# Fitting a minibinder to a JAB domain-containing protein

Let's begin with the surface our binder covers. The target is a JAB domain-containing protein from Sphingomonas, and the site is a largely hydrophobic patch where a helix lies against several strands. The target's N-terminal segment runs along one edge, and a loop with two arginines borders another.

Here is the target: MPYAVPSHLASVADARALFGMIADARREIAVIAYLAADHRLIGLDYVVGTRDSVEVAPRLVVSGALRHGARQVVMAHNHPSGDPRPSPADLAHARRLAQALHPIEVRLADQLILAGPATISLRALGLL

And here is the starting minibinder, 63 residues long: MTFDELFRRLRAQGASSAEIKRALIRQNGGRPLSAAQAVRFMQYDLISRFPDDNPESLRALYR

Computed backbone of the complex, before any changes:
């Protein structure tokens, strides 16, 4: 099986193993990974967008986090353009999502952007 | 019937992604898909709906 599922999502390598399939997609796809406190992958949702946008309602992620009993969430999406840089809308969405998850004691551990071989972590950039 | 067989059968019959997921959950005793099953569901769904948007290695999983 060329796309093995990591048991934990604790590193960039784990993230590439899980999310790498969307990196070269010709439309925006968002993937929401639900994690236990120890970073164990316990569930997943995804949303298919258009060539240039994908919309993930914070209520979808909050609902999924509660359904899976998640303590952490990692969200990823791709940019079909090949440009991995976060847009202002990406940043605003990530912050709104973190705010929506905070009252239910779920951490937005990271938000990732994939474009071909590139992976940008908003947390590594200090933007979460 | 295996997860793979049920997915392929229903997609071939024209079932929507939501319909297939519901059927898989029903076969799973009403329990949510495991993390591994959820990833496999995503892979099959994306490949079957958007075959030209995926690399050959991923398309081969579904053939």
């Amino acid at each position: 099986m060329p796309y093995a599922v990591p048991s934990h999502l604790a590193s960039v390598a784990d993230a590439r193993a899980l999310f790498g399939m969307i990196a070269d997609a010709r439309r925006e796809i968002a993937v929401i990974a639900y994690l236990a406190a120890d970073h164990r992958l316990i569930g997943l949702d995804y949303v298919v967008g258009t060539r240039d946008s994908v919309e993930v309602a914070p209520r979808l992620v909050v609902s999924g986090a509660l359904r899976h009993g998640a303590r952490q969430v990692v969200m990823a999406h791709n940019h079909p353009s090949g440009d991995p840089r976060p847009s202002p809308a990406d940043l605003a969405h990530a912050r709104r999502l973190a705010q929506a998850l905070h009252p239910i004691e779920v951490r937005l551990a990271d938000q990732l952007i994939l474009a071909g071989p590139a992976t940008i972590s908003l947390r590594a950039l200090g933007l979460l | 019937m295996t997860f793979d067989e049920l997915f392929r059968r229903l997609r071939a019959q024209g079932a929507s992604s939501a319909e297939i997921k519901r059927a898989l959950i029903r076969q799973n005793g009403g329990r949510p898909l495991s993390a591994a099953q959820a990833v496999r569901f995503m892979q099959y769904d994306l490949i079957s709906r958007f075959p030209d948007d995926n690399p050959e290695s991923l398309r081969a999983l579904y053939r």

Every structure and outcome here reflects a prediction model's view of the interface, with nothing measured in a lab. In each round, a script mutates the best design so far, which we call the parent sequence, and we compare the two.

## The third helix and its surroundings

Round one is M42H, in the binder's third helix, where methionine lies against target M21, V31, L44 and Y46. The mutation is predicted to be severely damaging. Histidine keeps the other partners but loses V31, and binder V39 leaves target L18. A rigid, polar ring probably suits this greasy spot less well than a flexible methionine.

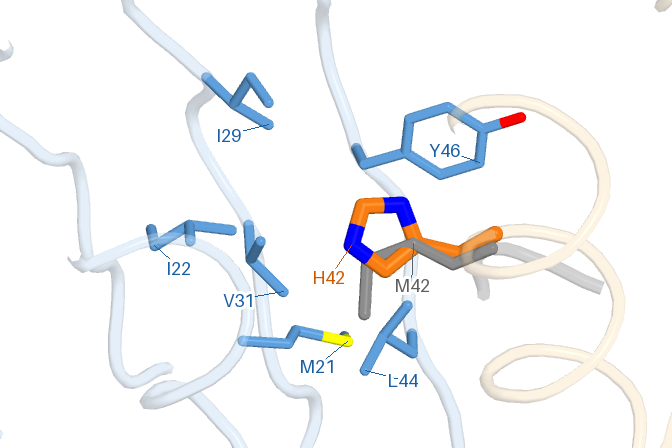
M42H among target M21, I22, I29, V31, L44 and Y46, with the old side chain gray, the new one orange and target residues blue. Throughout, dashed lines are the polar contacts of just the one model drawn; some don't hold up in repeat predictions, and the text doesn't count them.

Round two combines F41V/D45V. Both original residues touch target Y46, and the aspartate also hydrogen-bonds to it. The modelled interaction gets much weaker. Binder V41 has no steady partner, while V45 touches the tyrosine without the hydrogen bond. That bond is a plausible cause, though we cannot separate the two mutations.

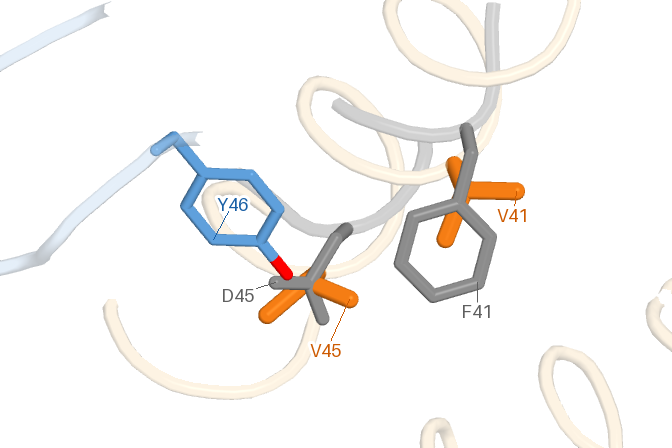
F41V/D45V beside target Y46.

Next comes F50T/L58H. Binder F50, in the loop after the third helix, rests on target R27 and V48, while L58, in the fourth helix, meets target Y3 and M21. This pair is predicted to be damaging. Neither new residue holds a steady contact, and the binder shifts on the target, perhaps because two hydrophobic supports have turned polar.

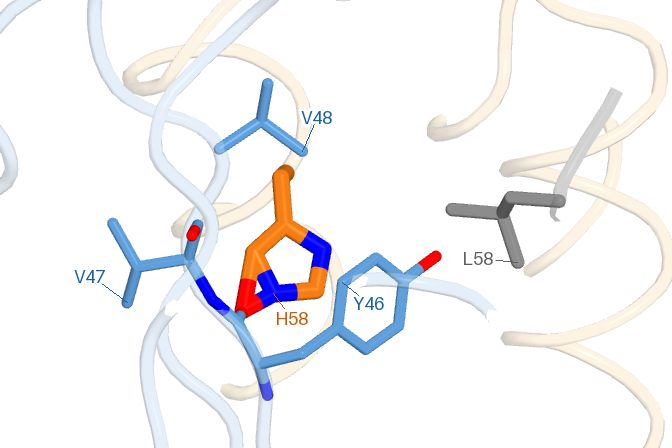
L58H with target Y46, V47 and V48, the old binder laid onto the new pose.

F50Y/L58F changes the same two residues, starting from the same contacts. Here the modelled interaction gets weaker. The tyrosine keeps target R27 and V48, but the new phenylalanine touches only target M21, and binder A35 and V39 lose target I42 and L18, respectively. The added bulk may disturb how the third helix sits.

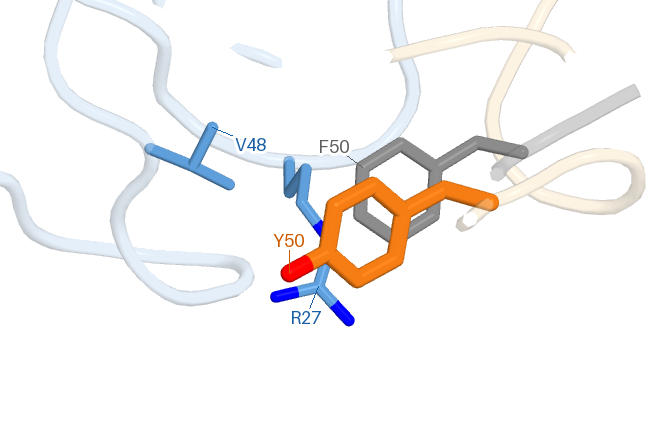
F50Y with target R27 and V48.

In round five we have A38L, at a third-helix alanine that only grazes target L44. It is predicted to be tolerated, with no real gain, so the parent sequence stays. Leucine reaches target G43 and binder V39 picks up target L44, yet these contacts apparently add little.

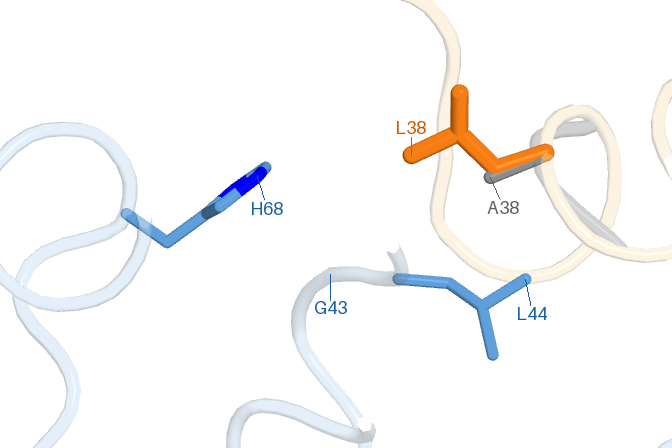
A38L near target G43, L44 and H68.

## The loop and the start of the fourth helix

Round six is N54F. This asparagine in the binder's loop just brushes target M21. The mutation is predicted to be advantageous, and it joins the parent sequence. Phenylalanine settles against target M21, A25 and I29, while binder V39, I47 and D53 gain packing with target L44, M21 and R27, respectively. The likely reason is that the ring covers a hydrophobic patch that a small, polar amide leaves unused.

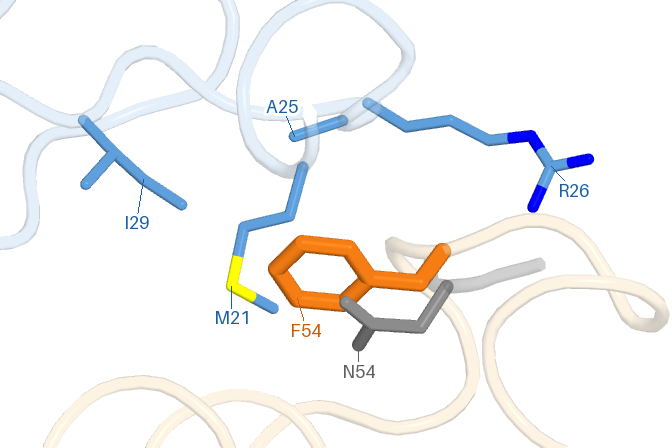
N54F with target M21, A25, R26 and I29.

On that background we try F50W/L58I, replacing the phenylalanine on target R27 and V48 and the leucine on target Y3 and M21. The modelled interaction gets stronger, and both mutations are carried forward. Tryptophan keeps the same partners, isoleucine keeps M21, and binder L61 now reaches target Y3. The broader ring may cover the arginine and valine more fully, but either mutation could be responsible.

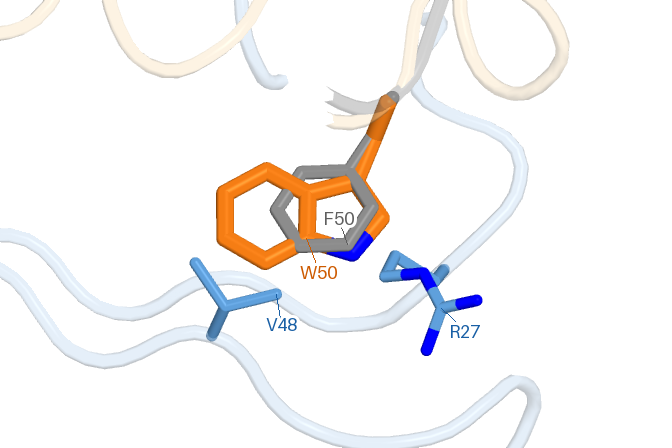
F50W beside target R27 and V48.

## The face of the third helix and the adjoining loop

Round eight adds a single carbon with V39L. The binder's valine sits among target V5, L18 and L44. This change is predicted to be damaging. Leucine has the same neighbours, but hydrogen bonds vanish between binder R40 and the backbone of target Y3, and between the backbone of binder F54 and target R26. Perhaps valine already fills the space, so anything larger nudges the binder.

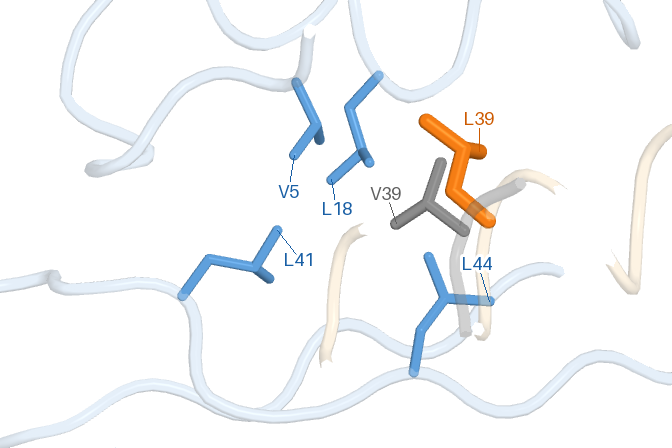
V39L among target V5, L18, L41 and L44.

With V39F/Q43W, we replace that same valine along with binder Q43, which lies against target M21. The result is a weaker modelled interaction. Phenylalanine keeps the valine's partners and tryptophan adds target I22, but binder A35 loses target I42, binder I47 loses target M21, and the R40 hydrogen bond goes. Two large rings may be crowding this face of the helix.

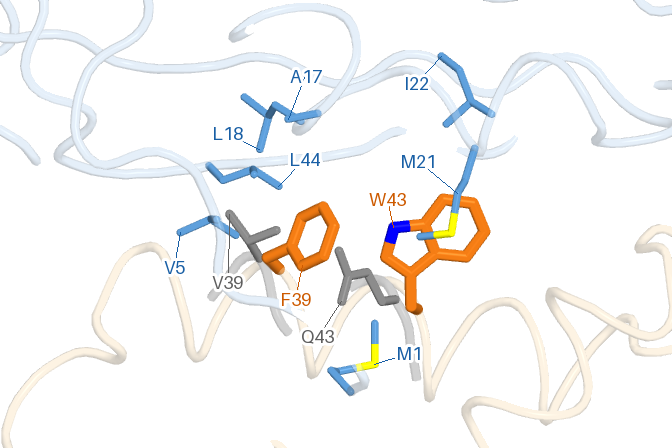
V39F/Q43W with target M1, V5, A17, L18, M21, I22 and L44.

Round ten is Q43M/L46M. The glutamine touches target M21, and the leucine sits between target M21, I29 and Y46. The pair is predicted to be highly damaging. Binder M43 keeps its contact, while M46 trades target M21 for V48, and binder A35 and V39 both lose packing. Leucine's branched shape may help seat the helix, although the glutamine's replacement could matter too.

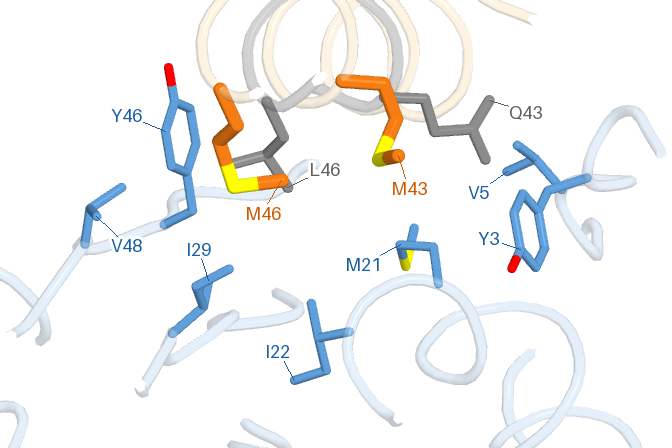
Q43M/L46M with target Y3, V5, M21, I22, I29, Y46 and V48.

Now take D45Y alone, at the binder aspartate that touches and hydrogen-bonds to target Y46. The modelled interaction gets weaker. The new tyrosine still lies against the target's, but the bond is gone. As with valine earlier, this suggests that packing cannot stand in for a carboxylate accepting a hydrogen bond from the tyrosine hydroxyl.

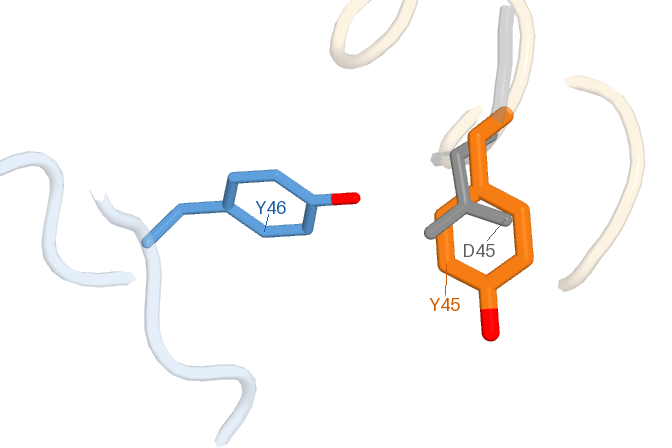
D45Y beside target Y46.

Round twelve, P55I, changes a proline in the binder's loop that rests on target D24. It is predicted to be damaging. Isoleucine finds no lasting partner, binder F54 gains target R27 and V48, and binder V39, R40 and Q43 each lose a contact. Proline restricts the backbone, so it may hold the loop in a shape that suits the rest of the interface.

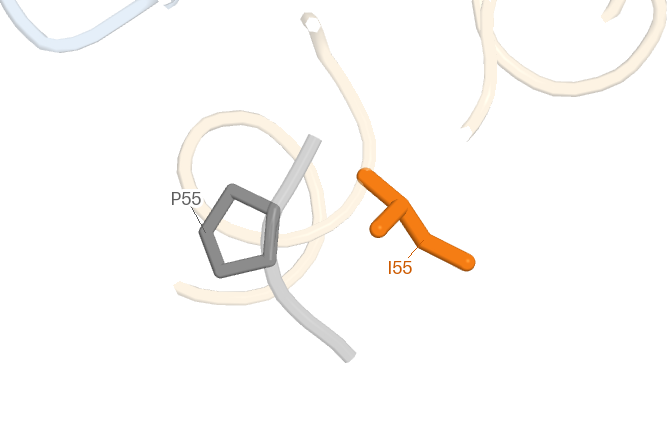
P55I, with the old binder laid onto the new pose.

Then we have R40M/L46F. The arginine hydrogen-bonds to the backbone of target Y3, and the leucine contacts target M21, I29 and Y46. The modelled interaction becomes far weaker. Methionine makes no steady contact, while phenylalanine keeps the leucine's partners and adds target I22 and V48. Touching more residues need not mean fitting better: the ring may be too large, the lost arginine may matter, or both.

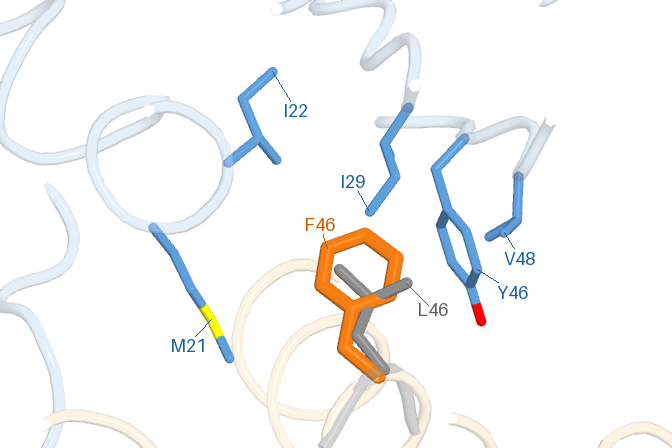
L46F among target M21, I22, I29, Y46 and V48.

Round fourteen pairs Q43H/D45L, at the glutamine on target M21 and the aspartate bonded to target Y46. Together they are predicted to be very damaging. Histidine stays on M21, but leucine hardly reaches the tyrosine, and binder R40, F54 and Y62 lose their hydrogen bonds as well. This again fits a role for the aspartate, without clearing the histidine.

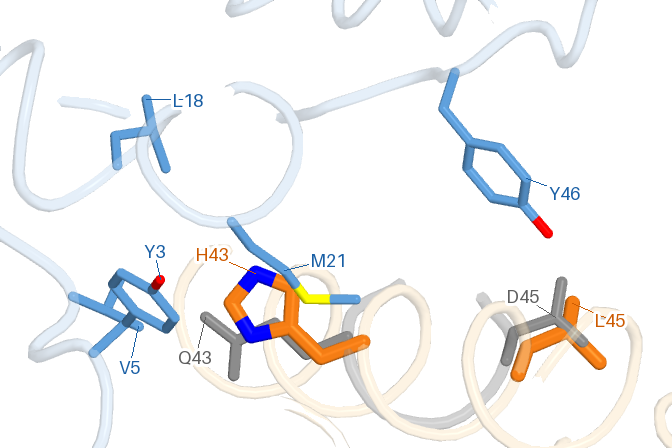
Q43H/D45L with target Y3, V5, L18, M21 and Y46.

D53E takes us to the binder's loop. This aspartate lies against target R26 and R27, with a backbone-to-backbone hydrogen bond to the first and a salt bridge to the second. The modelled interaction weakens sharply. Glutamate keeps both the bond and the bridge but stops packing against R26, and binder V39, L61 and Y62 each lose a contact. A longer side chain may displace the loop, though the contacts don't explain so large an effect.

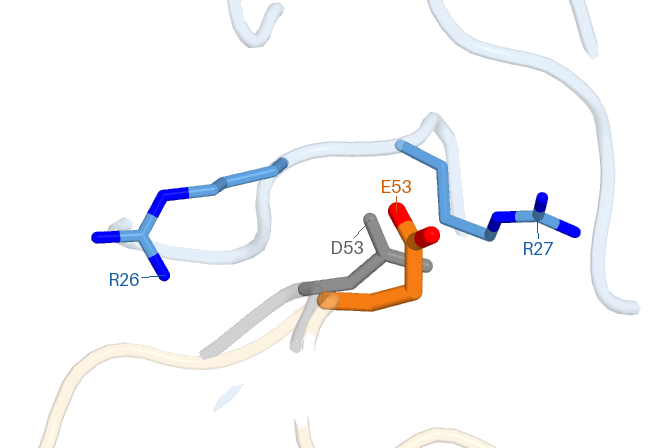
D53E with target R26 and R27.

Round sixteen is Q43F, so the glutamine on target M21 now changes by itself. The mutation is predicted to be damaging. Phenylalanine touches target Y3 as well as M21, but binder R40 loses its hydrogen bond, and binder I58 and L61 leave target M21 and M1, respectively. Taken with the tryptophan, methionine and histidine variants, this hints that a slim, polar amide fits best here.

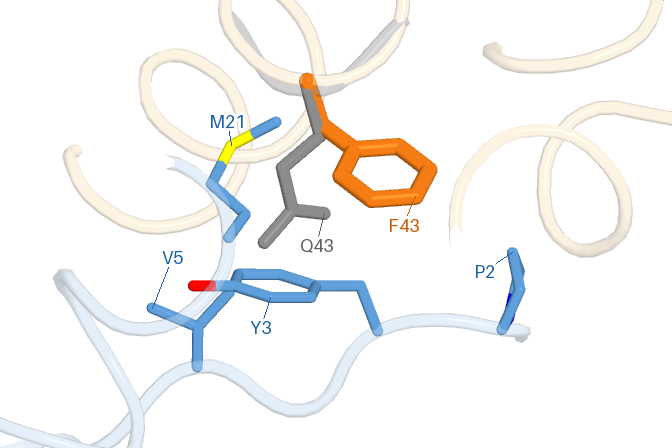
Q43F near target P2, Y3, V5 and M21.

## The edges of the interface

Round seventeen is D52Q, at a binder loop residue that hydrogen-bonds to target R26 through its own backbone. The modelled interaction is essentially unchanged, and we keep the parent sequence. Glutamine makes the same bond, which probably explains why the side chain and its charge matter little.

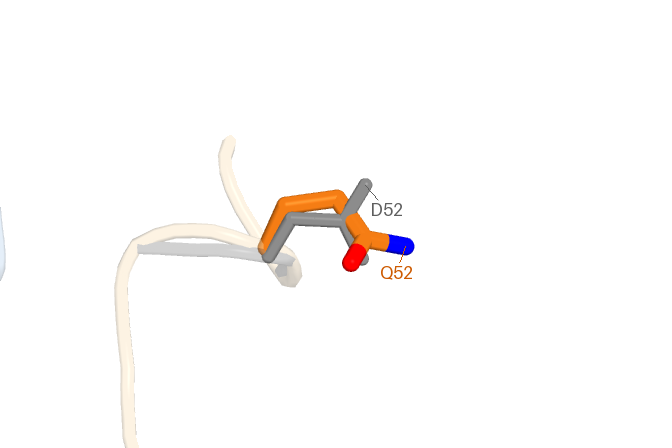
D52Q in the binder.

In the fourth helix, Y62F removes a hydroxyl. The binder's tyrosine lies against target P2 and Y3 and hydrogen-bonds to the Y3 backbone. The change is predicted to be tolerated, though it is not carried forward. Phenylalanine keeps the packing and adds target M21, while this hydrogen bond and the one from binder R40 both disappear. Either those bonds contribute little or the new packing offsets them.

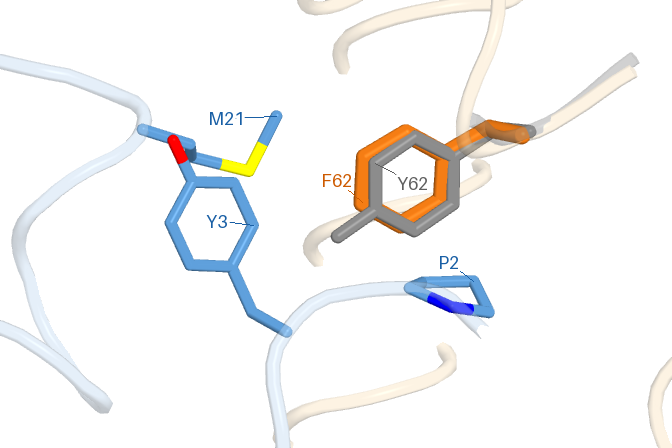
Y62F with target P2, Y3 and M21.

Next door, L61A shortens a binder leucine that touches target M1 and Y3. The modelled interaction holds about level, and the parent sequence stays. Alanine contacts target M1 and P2, suggesting that this edge can accommodate a small side chain.

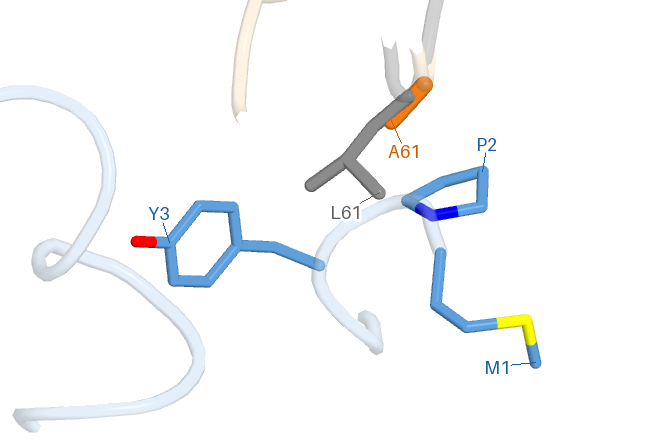
L61A beside target M1, P2 and Y3.

## The interface as a whole

The best design, then, is the one from round seven, carrying F50W/N54F/L58I. Its interface is predicted with confidence, and its modelled interaction is much stronger than that of the starting design.

Here is its sequence: MTFDELFRRLRAQGASSAEIKRALIRQNGGRPLSAAQAVRFMQYDLISRWPDDFPESIRALYR

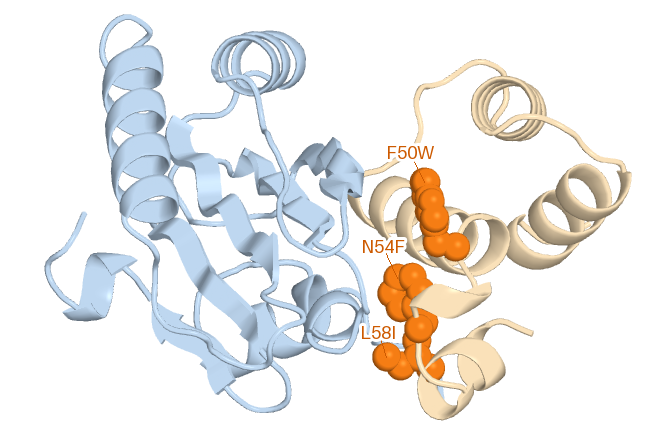
The final complex, with the target pale blue, the binder pale orange and the side chains of F50W/N54F/L58I as orange spheres.

So what does this target want from a binder? The predictions favor a helix with closely fitted hydrophobic side chains: a compact valine at binder position 39 against target V5, L18 and L44, a methionine at 42 over target V31, L44 and Y46, and probably a leucine at 46. Beside them, they favor glutamine at binder position 43 and an aspartate at 45 that hydrogen-bonds to target Y46.

In the binder's loop, the clearest predicted gain is phenylalanine at 54, covering target M21, A25 and I29. Binder W50 and I58 are favored as a pair, along with proline at 55 and the short aspartate at 53 that bridges to target R27. Binder positions 38, 52, 61 and 62 each tolerate the one substitution tried.

The predictions argue against putting a polar ring at binder position 42, adding bulk at 39 or 43, giving up the hydrogen bond at 45, or lengthening the acid at 53. They favor covering unused hydrophobic surface while leaving the existing fit undisturbed.